Researcher: The target is a YtkA-like domain-containing protein from Anaerobacillus.

Target sequence: MRKFNLFMTFFIMVMVVTGCSTSNPPAEVQVTFLDDGQTISTNDFHTYTVQIKNKDGLALDVESVYMFMNMKMMNHPIEGTMNKVDTGLYEIDLPLAMSGDWYVDVSVTYKGETIVYEDFSITAEGPKQMEWMKGFNKDHK

Starting minibinder: SLNEKEKEIQDKIFDLIFAKFVAKFKKLLEEGVEEVSDEEVDEIFEKAFDESSEKYKSELTDEAYDEIKDDLKDYFDYPAHNLFKYLKEEFEAQ

A model of the two together, with the target as the first chain:
């Protein structure tokens, strides 16, 4: 069993810059909304959970995670800055104003850039909560 | 503040008013209306509330009736323009 060898091959690395989109993610960030597609009661606050991972599937800390929820036919935005509870794991307690389909937007700020991750939703069931029908922002006191 | 029964009545009146806004806005869109004014929203609300609350009137004190109306007016003023925009987008996609 014997050794060698190396053939020196010169590869010129051609950097092709394709796509000049200014809306690209700041890095490859995988956002999972753990409550996506779930049915949530309007009777109480619910704890929503977001998991952030890098492209290798490892938990990733980011600068901030912001949750925004609303209905398309109404305007009662339910929102706030999520709290980190572990590496790459974020939570927030939010109410819901009424039954129906809610869209959920998750804004992630990483390396100074903010990307909004859309296409998440929940279904609310239960009575109307009139105190939240004009919205709720957990960051406002 | 409203008791449990009065909150149930408010919820039912809400649903009736919402359905009346949808029906009125669809009619306006068929007539070619591009936007609704705050005054028009107020007029639609007053009519919708009067019609929707009538059958519950005998179950309410005057105070509860007025509180329900004030709460619902304040609420529907907020989203009515979003509702019109949403229905208009749906109408134009046909």
């Amino acid at each position: 069993m014997r050794k060698f060898n190396l053939f020196m091959t010169f590869f010129i690395m051609v950097m092709v810059v394709t796509g000049c989109s200014t809306s690209n993610p700041p890095a490859e960030v995988q956002v999972t909304f753990l409550d996506d597609g779930q049915t949530i009661s309007t009777n109480d606050f619910h704890t929503y959970t977001v998991q952030i991972k890098n492209k290798d599937g490892l938990a990733l800390d980011v600068e901030s995670v912001y949750m925004f929820m609303n209905m398309k036919m109404m305007n009662h935005p339910i929102e706030g800055t999520m709290n980190k509870v572990d590496t790459g794991l974020y939570e927030i307690d939010l109410p819901l104003a009424m039954s129906g389909d809610w869209y959920v937007d998750v804004s992630v700020t990483y390396k100074g850039e903010t990307i909004v991750y859309e296409d998440f939703s929940i279904t609310a069931e239960g009575p109307k909560q009139m105190e939240w029908m004009k919205g709720f922002n957990k960051d406002h006191k | 503040s409203l008791n449990e029964k009065e909150k149930e009545i408010q919820d039912k009146i809400f649903d009736l008013i919402f359905a009346k806004f949808v029906a009125k806005f669809k009619k306006l869109l068929e007539e070619g209306v591009e936007e609704v004014s705050d005054e028009e929203v107020d007029e639609i609300f007053e009519k919708a509330f009067d019609e929707s609350s009538e059958k519950y009137k005998s179950e309410l004190t005057d105070e509860a009736y007025d509180e329900i109306k004030d709460d619902l007016k304040d609420y529907f003023d907020y989203p009515a323009h979003n509702l019109f925009k949403y229905l208009k987008e749906e109408f134009e996609a046909q």

Modeller: Every structure here, and every gain, loss or lack of change in binding, is computed rather than measured.

Researcher: Does the variant with binder phenylalanine 14 to glutamate and asparagine 82 to aspartate lose affinity?

Modeller: Yes, predicted affinity falls sharply, and no reliable complex emerges. In the parent sequence, Phe14 on helix 1 lies against target Met98, Lys128 and Met133, while Asn82 on helix 3 touches target Asn75. A charge probably suits that methionine patch poorly, though either edit could be responsible.

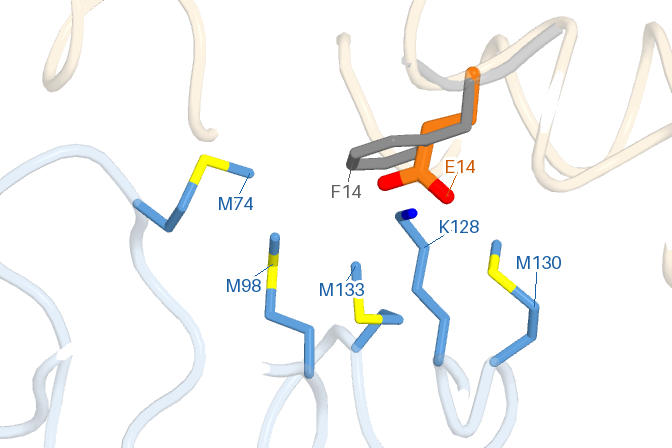
Phenylalanine 14 to glutamate, overlaid on the parent pose near target Met98, Lys128 and Met133, with the old side chain gray, the new orange and target residues blue. In every panel, a dashed line is a polar contact in that particular model; some don't hold up in repeat predictions, and the text doesn't count them.

Researcher: What's the binding outcome of tyrosine 75 to phenylalanine?

Modeller: No meaningful shift is predicted. This helix 3 residue keeps target Met133 and trades Met74 for Met130, so its hydroxyl seems dispensable.

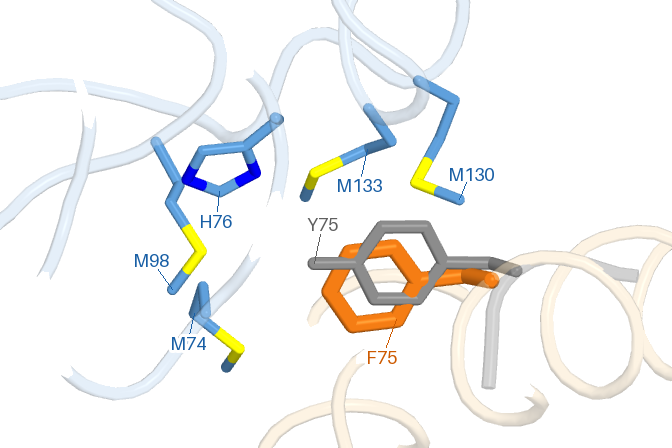
Tyrosine 75 to phenylalanine, with target Met74, Met130 and Met133.

Researcher: Explain what tyrosine 75 to methionine with tyrosine 78 to phenylalanine does.

Modeller: It leaves modelled binding about the same. Binder Met75 reaches target Met130, Met133 and Lys134, and Phe78 retains target Asn75. Elsewhere the binder gains contact with Met130 but loses some with Met73 and Met98. Position 75 apparently accepts a flexible hydrophobic chain too.

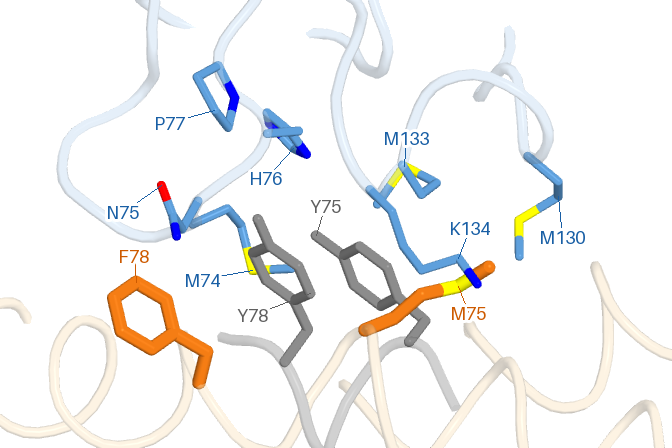
Tyrosine 75 to methionine and tyrosine 78 to phenylalanine, with target Asn75, Met130, Met133 and Lys134.

Researcher: Is the phenylalanine 14 to glutamine variant worth pursuing?

Modeller: No, it is predicted to bind far worse, with no dependable pose. Even an uncharged polar residue seems unable to replace the ring against the target's methionines.

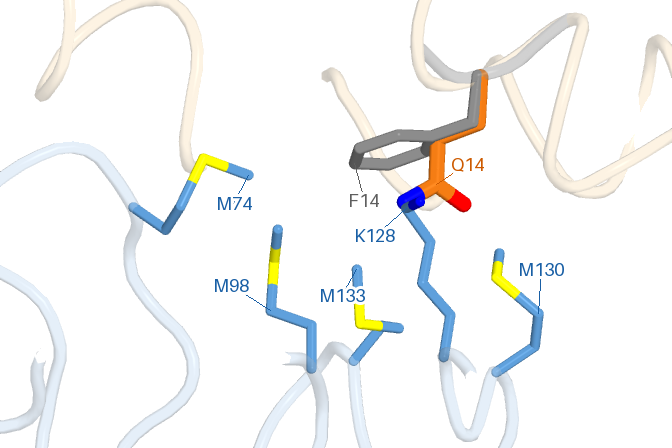
Phenylalanine 14 to glutamine, overlaid on the parent pose near target Met98, Lys128 and Met133.

Researcher: If we change both phenylalanine 14 and phenylalanine 18 to leucine, do we lose affinity?

Modeller: Yes, computed affinity falls, and the pose becomes uncertain. Phe18, a helical turn beyond Phe14, normally covers target Met73 and Met74. Leucine stays hydrophobic, so ring size or shape may matter at one or both sites.

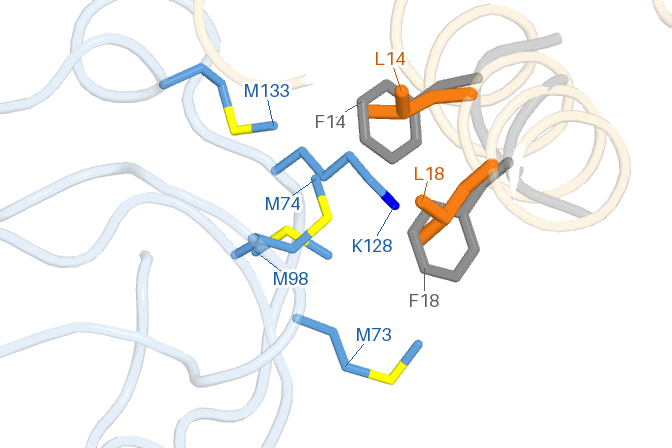
Phenylalanines 14 and 18 to leucine, with target Met73, Met74, Met98 and Met133.

Researcher: Does the phenylalanine 18 to tyrosine variant lose affinity?

Modeller: Yes, a loss is predicted, without a trustworthy pose. The added hydroxyl may be hard to accommodate beside target Met73 and Met74.

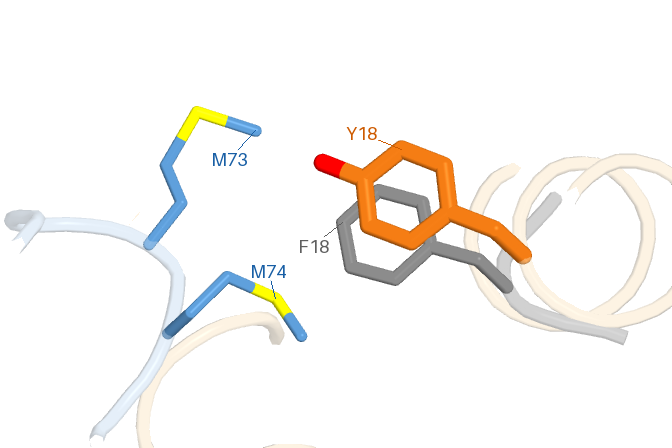
Phenylalanine 18 to tyrosine, with target Met73 and Met74.

Researcher: What's the outcome of lysine 12 to glutamate with tyrosine 75 to phenylalanine?

Modeller: No real shift in predicted binding. Position 12 makes no lasting target contact with either charge, and Phe75 keeps the tyrosine's partners, target Met74 and Met133.

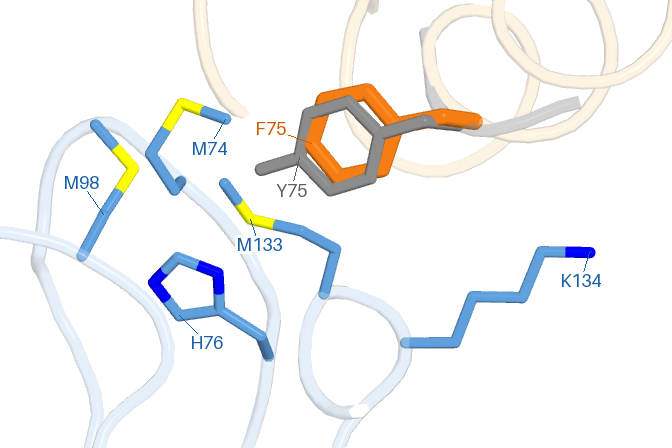
Tyrosine 75 to phenylalanine, with target Met74, His76 and Met133.

Researcher: Explain what phenylalanine 14 to leucine with tyrosine 75 to arginine does.

Modeller: It severely impairs modelled binding and leaves the placement unresolved. Both rings that meet target Met133 are gone, and arginine brings charge into a greasy patch. Their shares of the loss can't be separated.

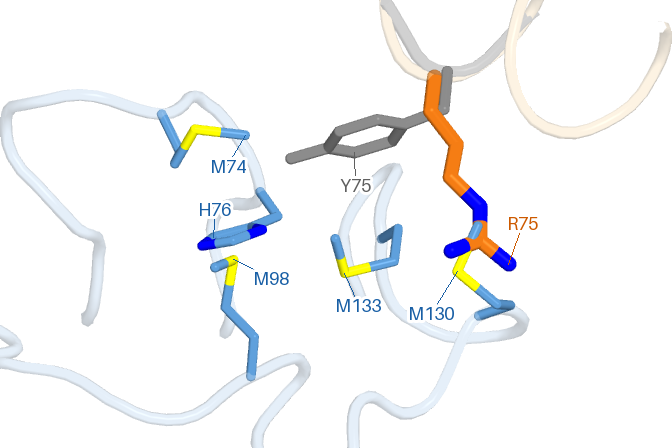
Tyrosine 75 to arginine, overlaid on the parent pose near target Met74 and Met133.

Researcher: Is the asparagine 82 to tyrosine variant worth pursuing?

Modeller: Yes, it is predicted to bind better and becomes the parent sequence. Asn82 touches only target Asn75. Tyr82 lies along target Met73, Met74 and Asn75 and hydrogen bonds to the backbone of Met71. A broad ring with a polar tip seems well matched to this loop.

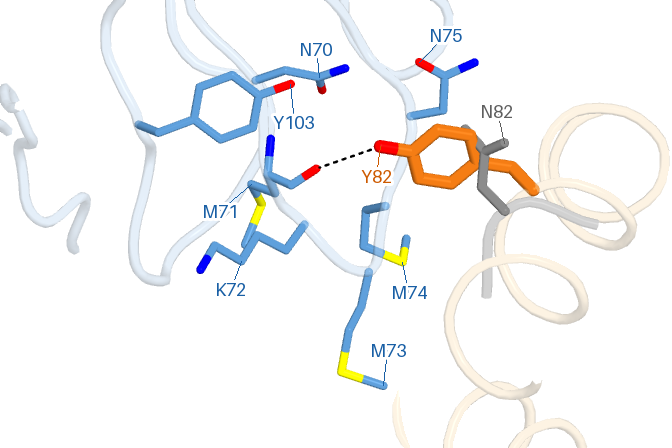
Asparagine 82 to tyrosine, with target Met71, Met73, Met74 and Asn75.

Researcher: If we make phenylalanine 18 to tyrosine and tyrosine 86 to glutamine, do we lose affinity?

Modeller: Yes, computed affinity drops. Tyr18 keeps target Met74 but loses Met73. Gln86 keeps Met73 but loses Lys72, while binder Leu87 picks up Met73. Since Tyr18 is unfavorable alone, it may account for the drop.

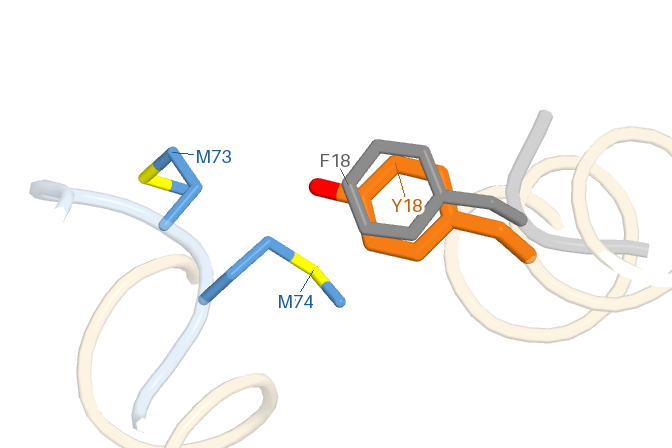
Phenylalanine 18 to tyrosine, with target Met73 and Met74.

Researcher: Does the tyrosine 78 to leucine variant lose affinity?

Modeller: Yes, it is expected to bind more weakly. In the current parent sequence, Tyr78 rests against target Lys134. Leucine makes no persistent contact, perhaps because it is too short.

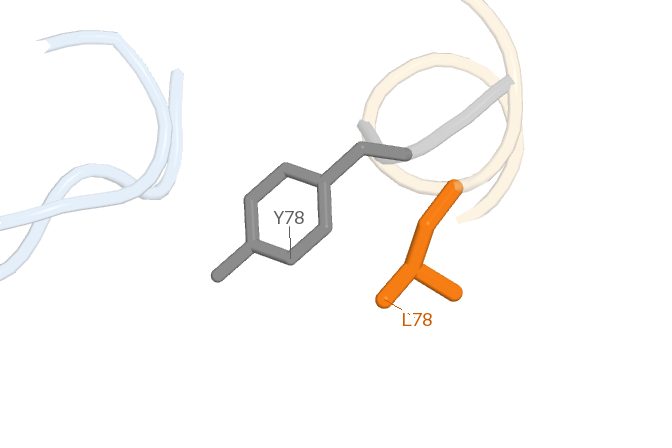
Tyrosine 78 to leucine, with the old binder overlaid on the new pose and no target residue near enough to draw.

Researcher: What's the binding outcome of leucine 72 to glutamate?

Modeller: A large predicted reduction. Binder Leu72 on helix 3 sits against target Met130, which glutamate only grazes. A salt bridge gained between binder Asp11 and target Lys128 doesn't compensate. Lost hydrophobic packing is a plausible cause, though one contact may not explain so large a fall.

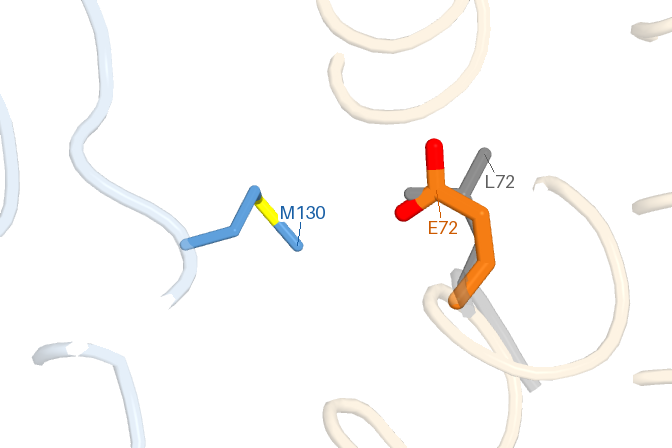
Leucine 72 to glutamate, with target Met130.

Researcher: Explain what glutamine 10 to alanine with phenylalanine 14 to methionine does.

Modeller: It greatly weakens predicted binding, and no convincing pose remains. Gln10 only brushes target Met130, whereas Phe14 here contacts Met74, Lys128 and Met133. That makes the lost ring the likelier cause, even with a hydrophobic replacement.

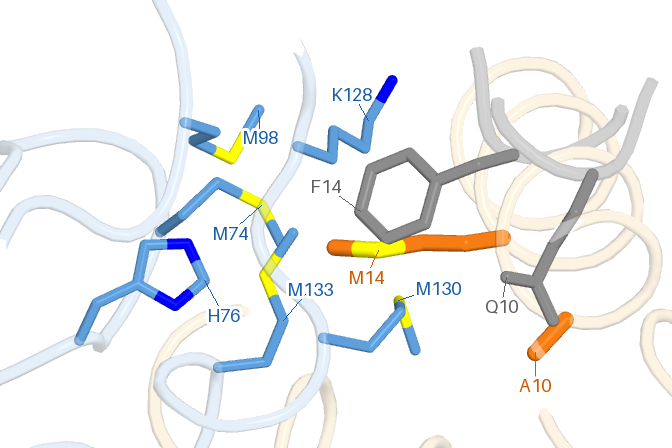
Glutamine 10 to alanine and phenylalanine 14 to methionine, with target Met74, Lys128, Met130 and Met133.

Researcher: Is the variant with glutamine 10 to glutamate and tyrosine 78 to arginine worth pursuing?

Modeller: No, it binds worse in the prediction. Glu10 settles against target Met130 and binder Asp11 pairs with Lys128, but Arg78 loses hold of Lys134. Arginine is long, so length alone seems insufficient there, and its charge may repel the lysine.

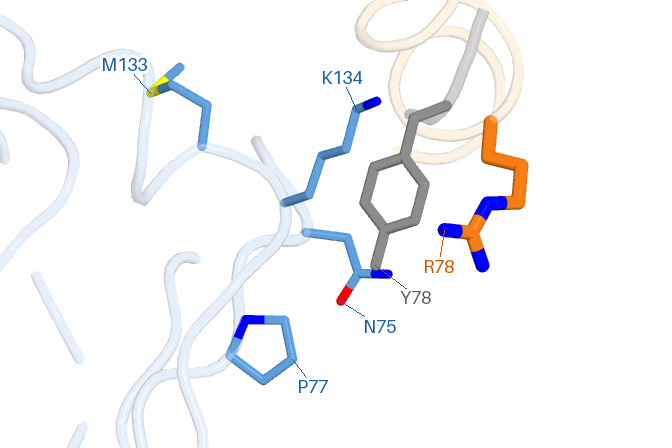
Tyrosine 78 to arginine, with target Asn75, Pro77 and Lys134.

Researcher: If we make tyrosine 75 to aspartate and tyrosine 82 to methionine, do we lose affinity?

Modeller: Yes, predicted affinity falls steeply, and the pose is unreliable. Aspartate puts charge where Tyr75 meets target Met74, Met130 and Met133, while methionine lacks Tyr82's ring and hydroxyl. Either could be costly.

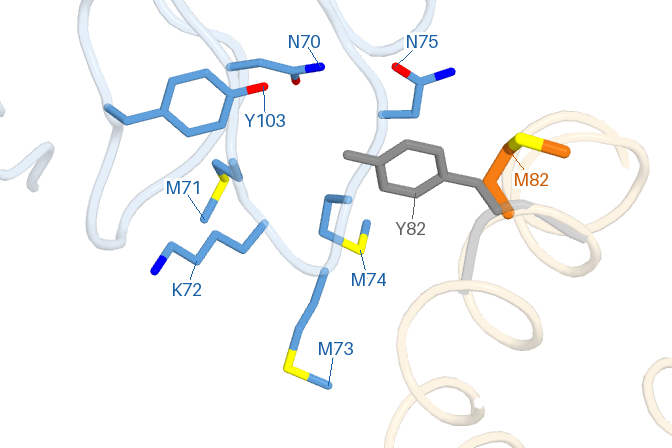
Tyrosine 82 to methionine, overlaid on the parent pose near target Met71, Met73, Met74 and Asn75.

Researcher: Does the variant with aspartate 71 to glutamate and proline 79 to aspartate lose affinity?

Modeller: No, it gains a great deal of predicted affinity and becomes the parent sequence. Binder position 71 only skims target Met130 either way. Pro79 has no stable contact at this stage, but Asp79 hydrogen bonds to the backbone of target Asn75. Binder Tyr78 now bonds to that asparagine's backbone and side chain, and Asp11 pairs with target Lys128. Removing proline may also regularize helix 3. The contacts point to position 79, though neither edit is tested alone.

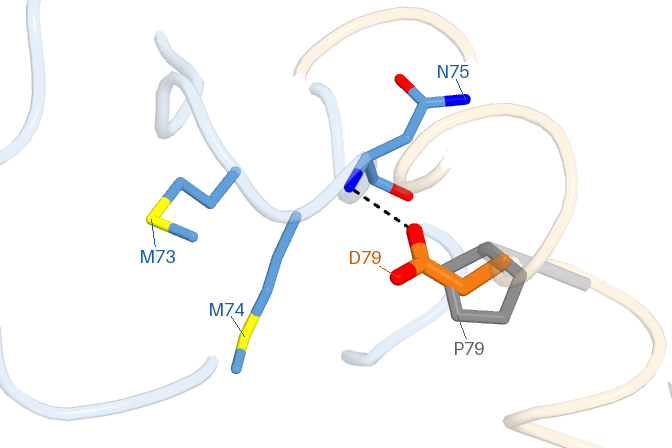
Proline 79 to aspartate, with target Met73, Met74 and Asn75.

Researcher: What's the outcome of phenylalanine 14 to glutamine with tyrosine 82 to valine?

Modeller: A large reduction in modelled binding, with no credible pose. Gln14 is already damaging alone, so this says little about valine, although it probably covers less of target Met73, Met74 and Asn75.

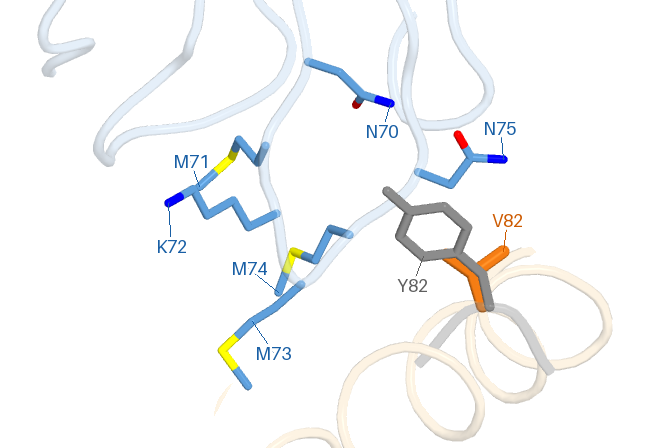
Tyrosine 82 to valine, overlaid on the parent pose near target Met73, Met74 and Asn75.

Researcher: Explain what glutamine 10 to glutamate does by itself.

Modeller: It leaves predicted binding essentially unchanged, despite closer contact with target Met130. That suggests Arg78 drives the loss in their earlier pairing, although the parent sequence differs.

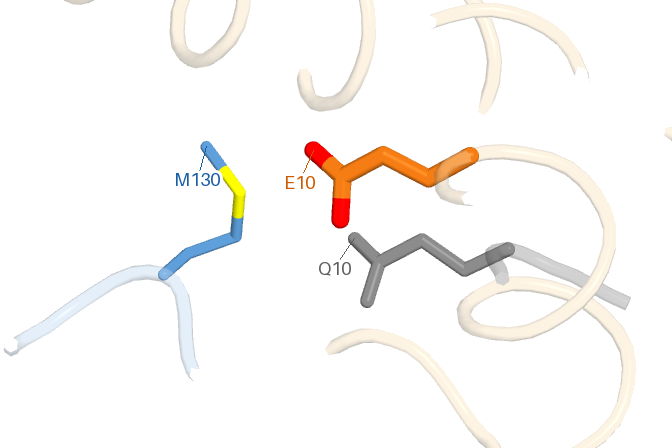
Glutamine 10 to glutamate, with target Met130.

Researcher: Is the variant with aspartate 11 to serine and tyrosine 86 to glutamine worth pursuing?

Modeller: Yes, it is predicted to bind better, and both edits are kept. Ser11 replaces the salt bridge to target Lys128 with a hydrogen bond. Gln86 stays on target Met73 and swaps packing against Lys72 for a hydrogen bond to its backbone. Binder Leu87 and Glu90 gain contact with Met73 as Phe18 loses it. Helix 3 may fit the loop more closely, but neither edit can take sole credit.

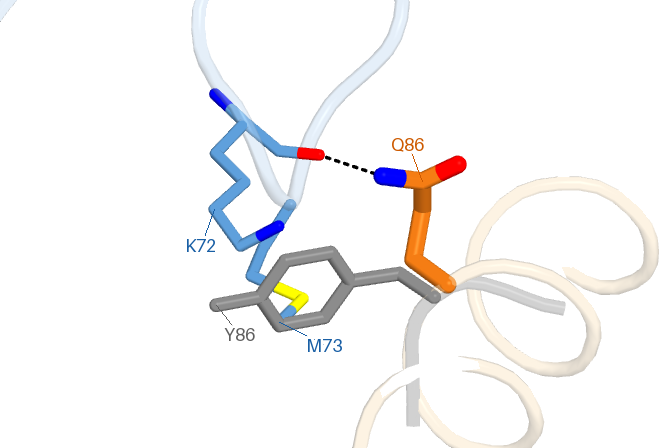
Tyrosine 86 to glutamine, with target Lys72 and Met73.

Researcher: Which design is best overall?

Modeller: That last variant, which is predicted to bind far better than the start and has a confidently modelled interface. It carries aspartate 11 to serine, aspartate 71 to glutamate, proline 79 to aspartate, asparagine 82 to tyrosine and tyrosine 86 to glutamine.

Final sequence: SLNEKEKEIQSKIFDLIFAKFVAKFKKLLEEGVEEVSDEEVDEIFEKAFDESSEKYKSELTDEAYDEIKDELKDYFDYDAHYLFKQLKEEFEAQ

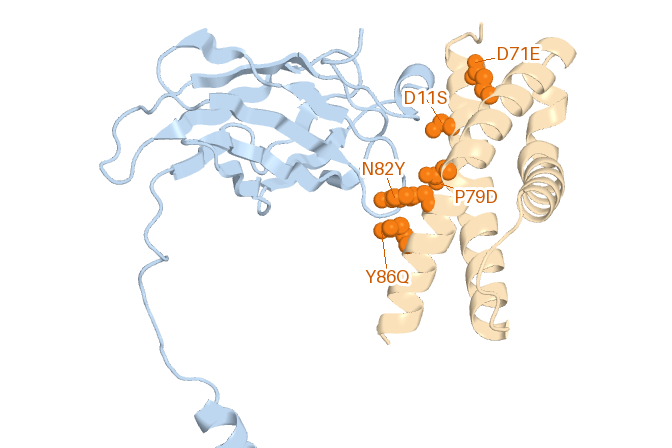
The final complex, with the target pale blue, the binder pale orange and side chains that differ from the start as orange spheres.

Researcher: What does this target want from a binder?

Modeller: The predictions favor hydrophobic cover for its methionines and hydrogen bonds along its loop. On the binder, that means phenylalanine at 14 and 18 against target Met74, with Phe14 also reaching Lys128 and Met133. Position 75 accepts tyrosine, phenylalanine or methionine against Met133, and leucine is preferred to glutamate at 72.

Along the loop, they favor an aromatic residue at binder position 78, aspartate at 79, tyrosine at 82 and glutamine at 86. In the final model, Tyr78 and Asp79 hydrogen bond to target Asn75, and Tyr82 and Gln86 to the Lys72 backbone, while Leu83, Leu87 and Glu90 help cover Met73. Polar partners suit the target's lysines: Ser11 and Asp15 for Lys128, and Asp74 for Lys134.

Above all, they argue against replacing Phe14, since every variant that does so fares worse. They also disfavor tyrosine at 18, leucine or arginine at 78 and, less certainly, charge at 75.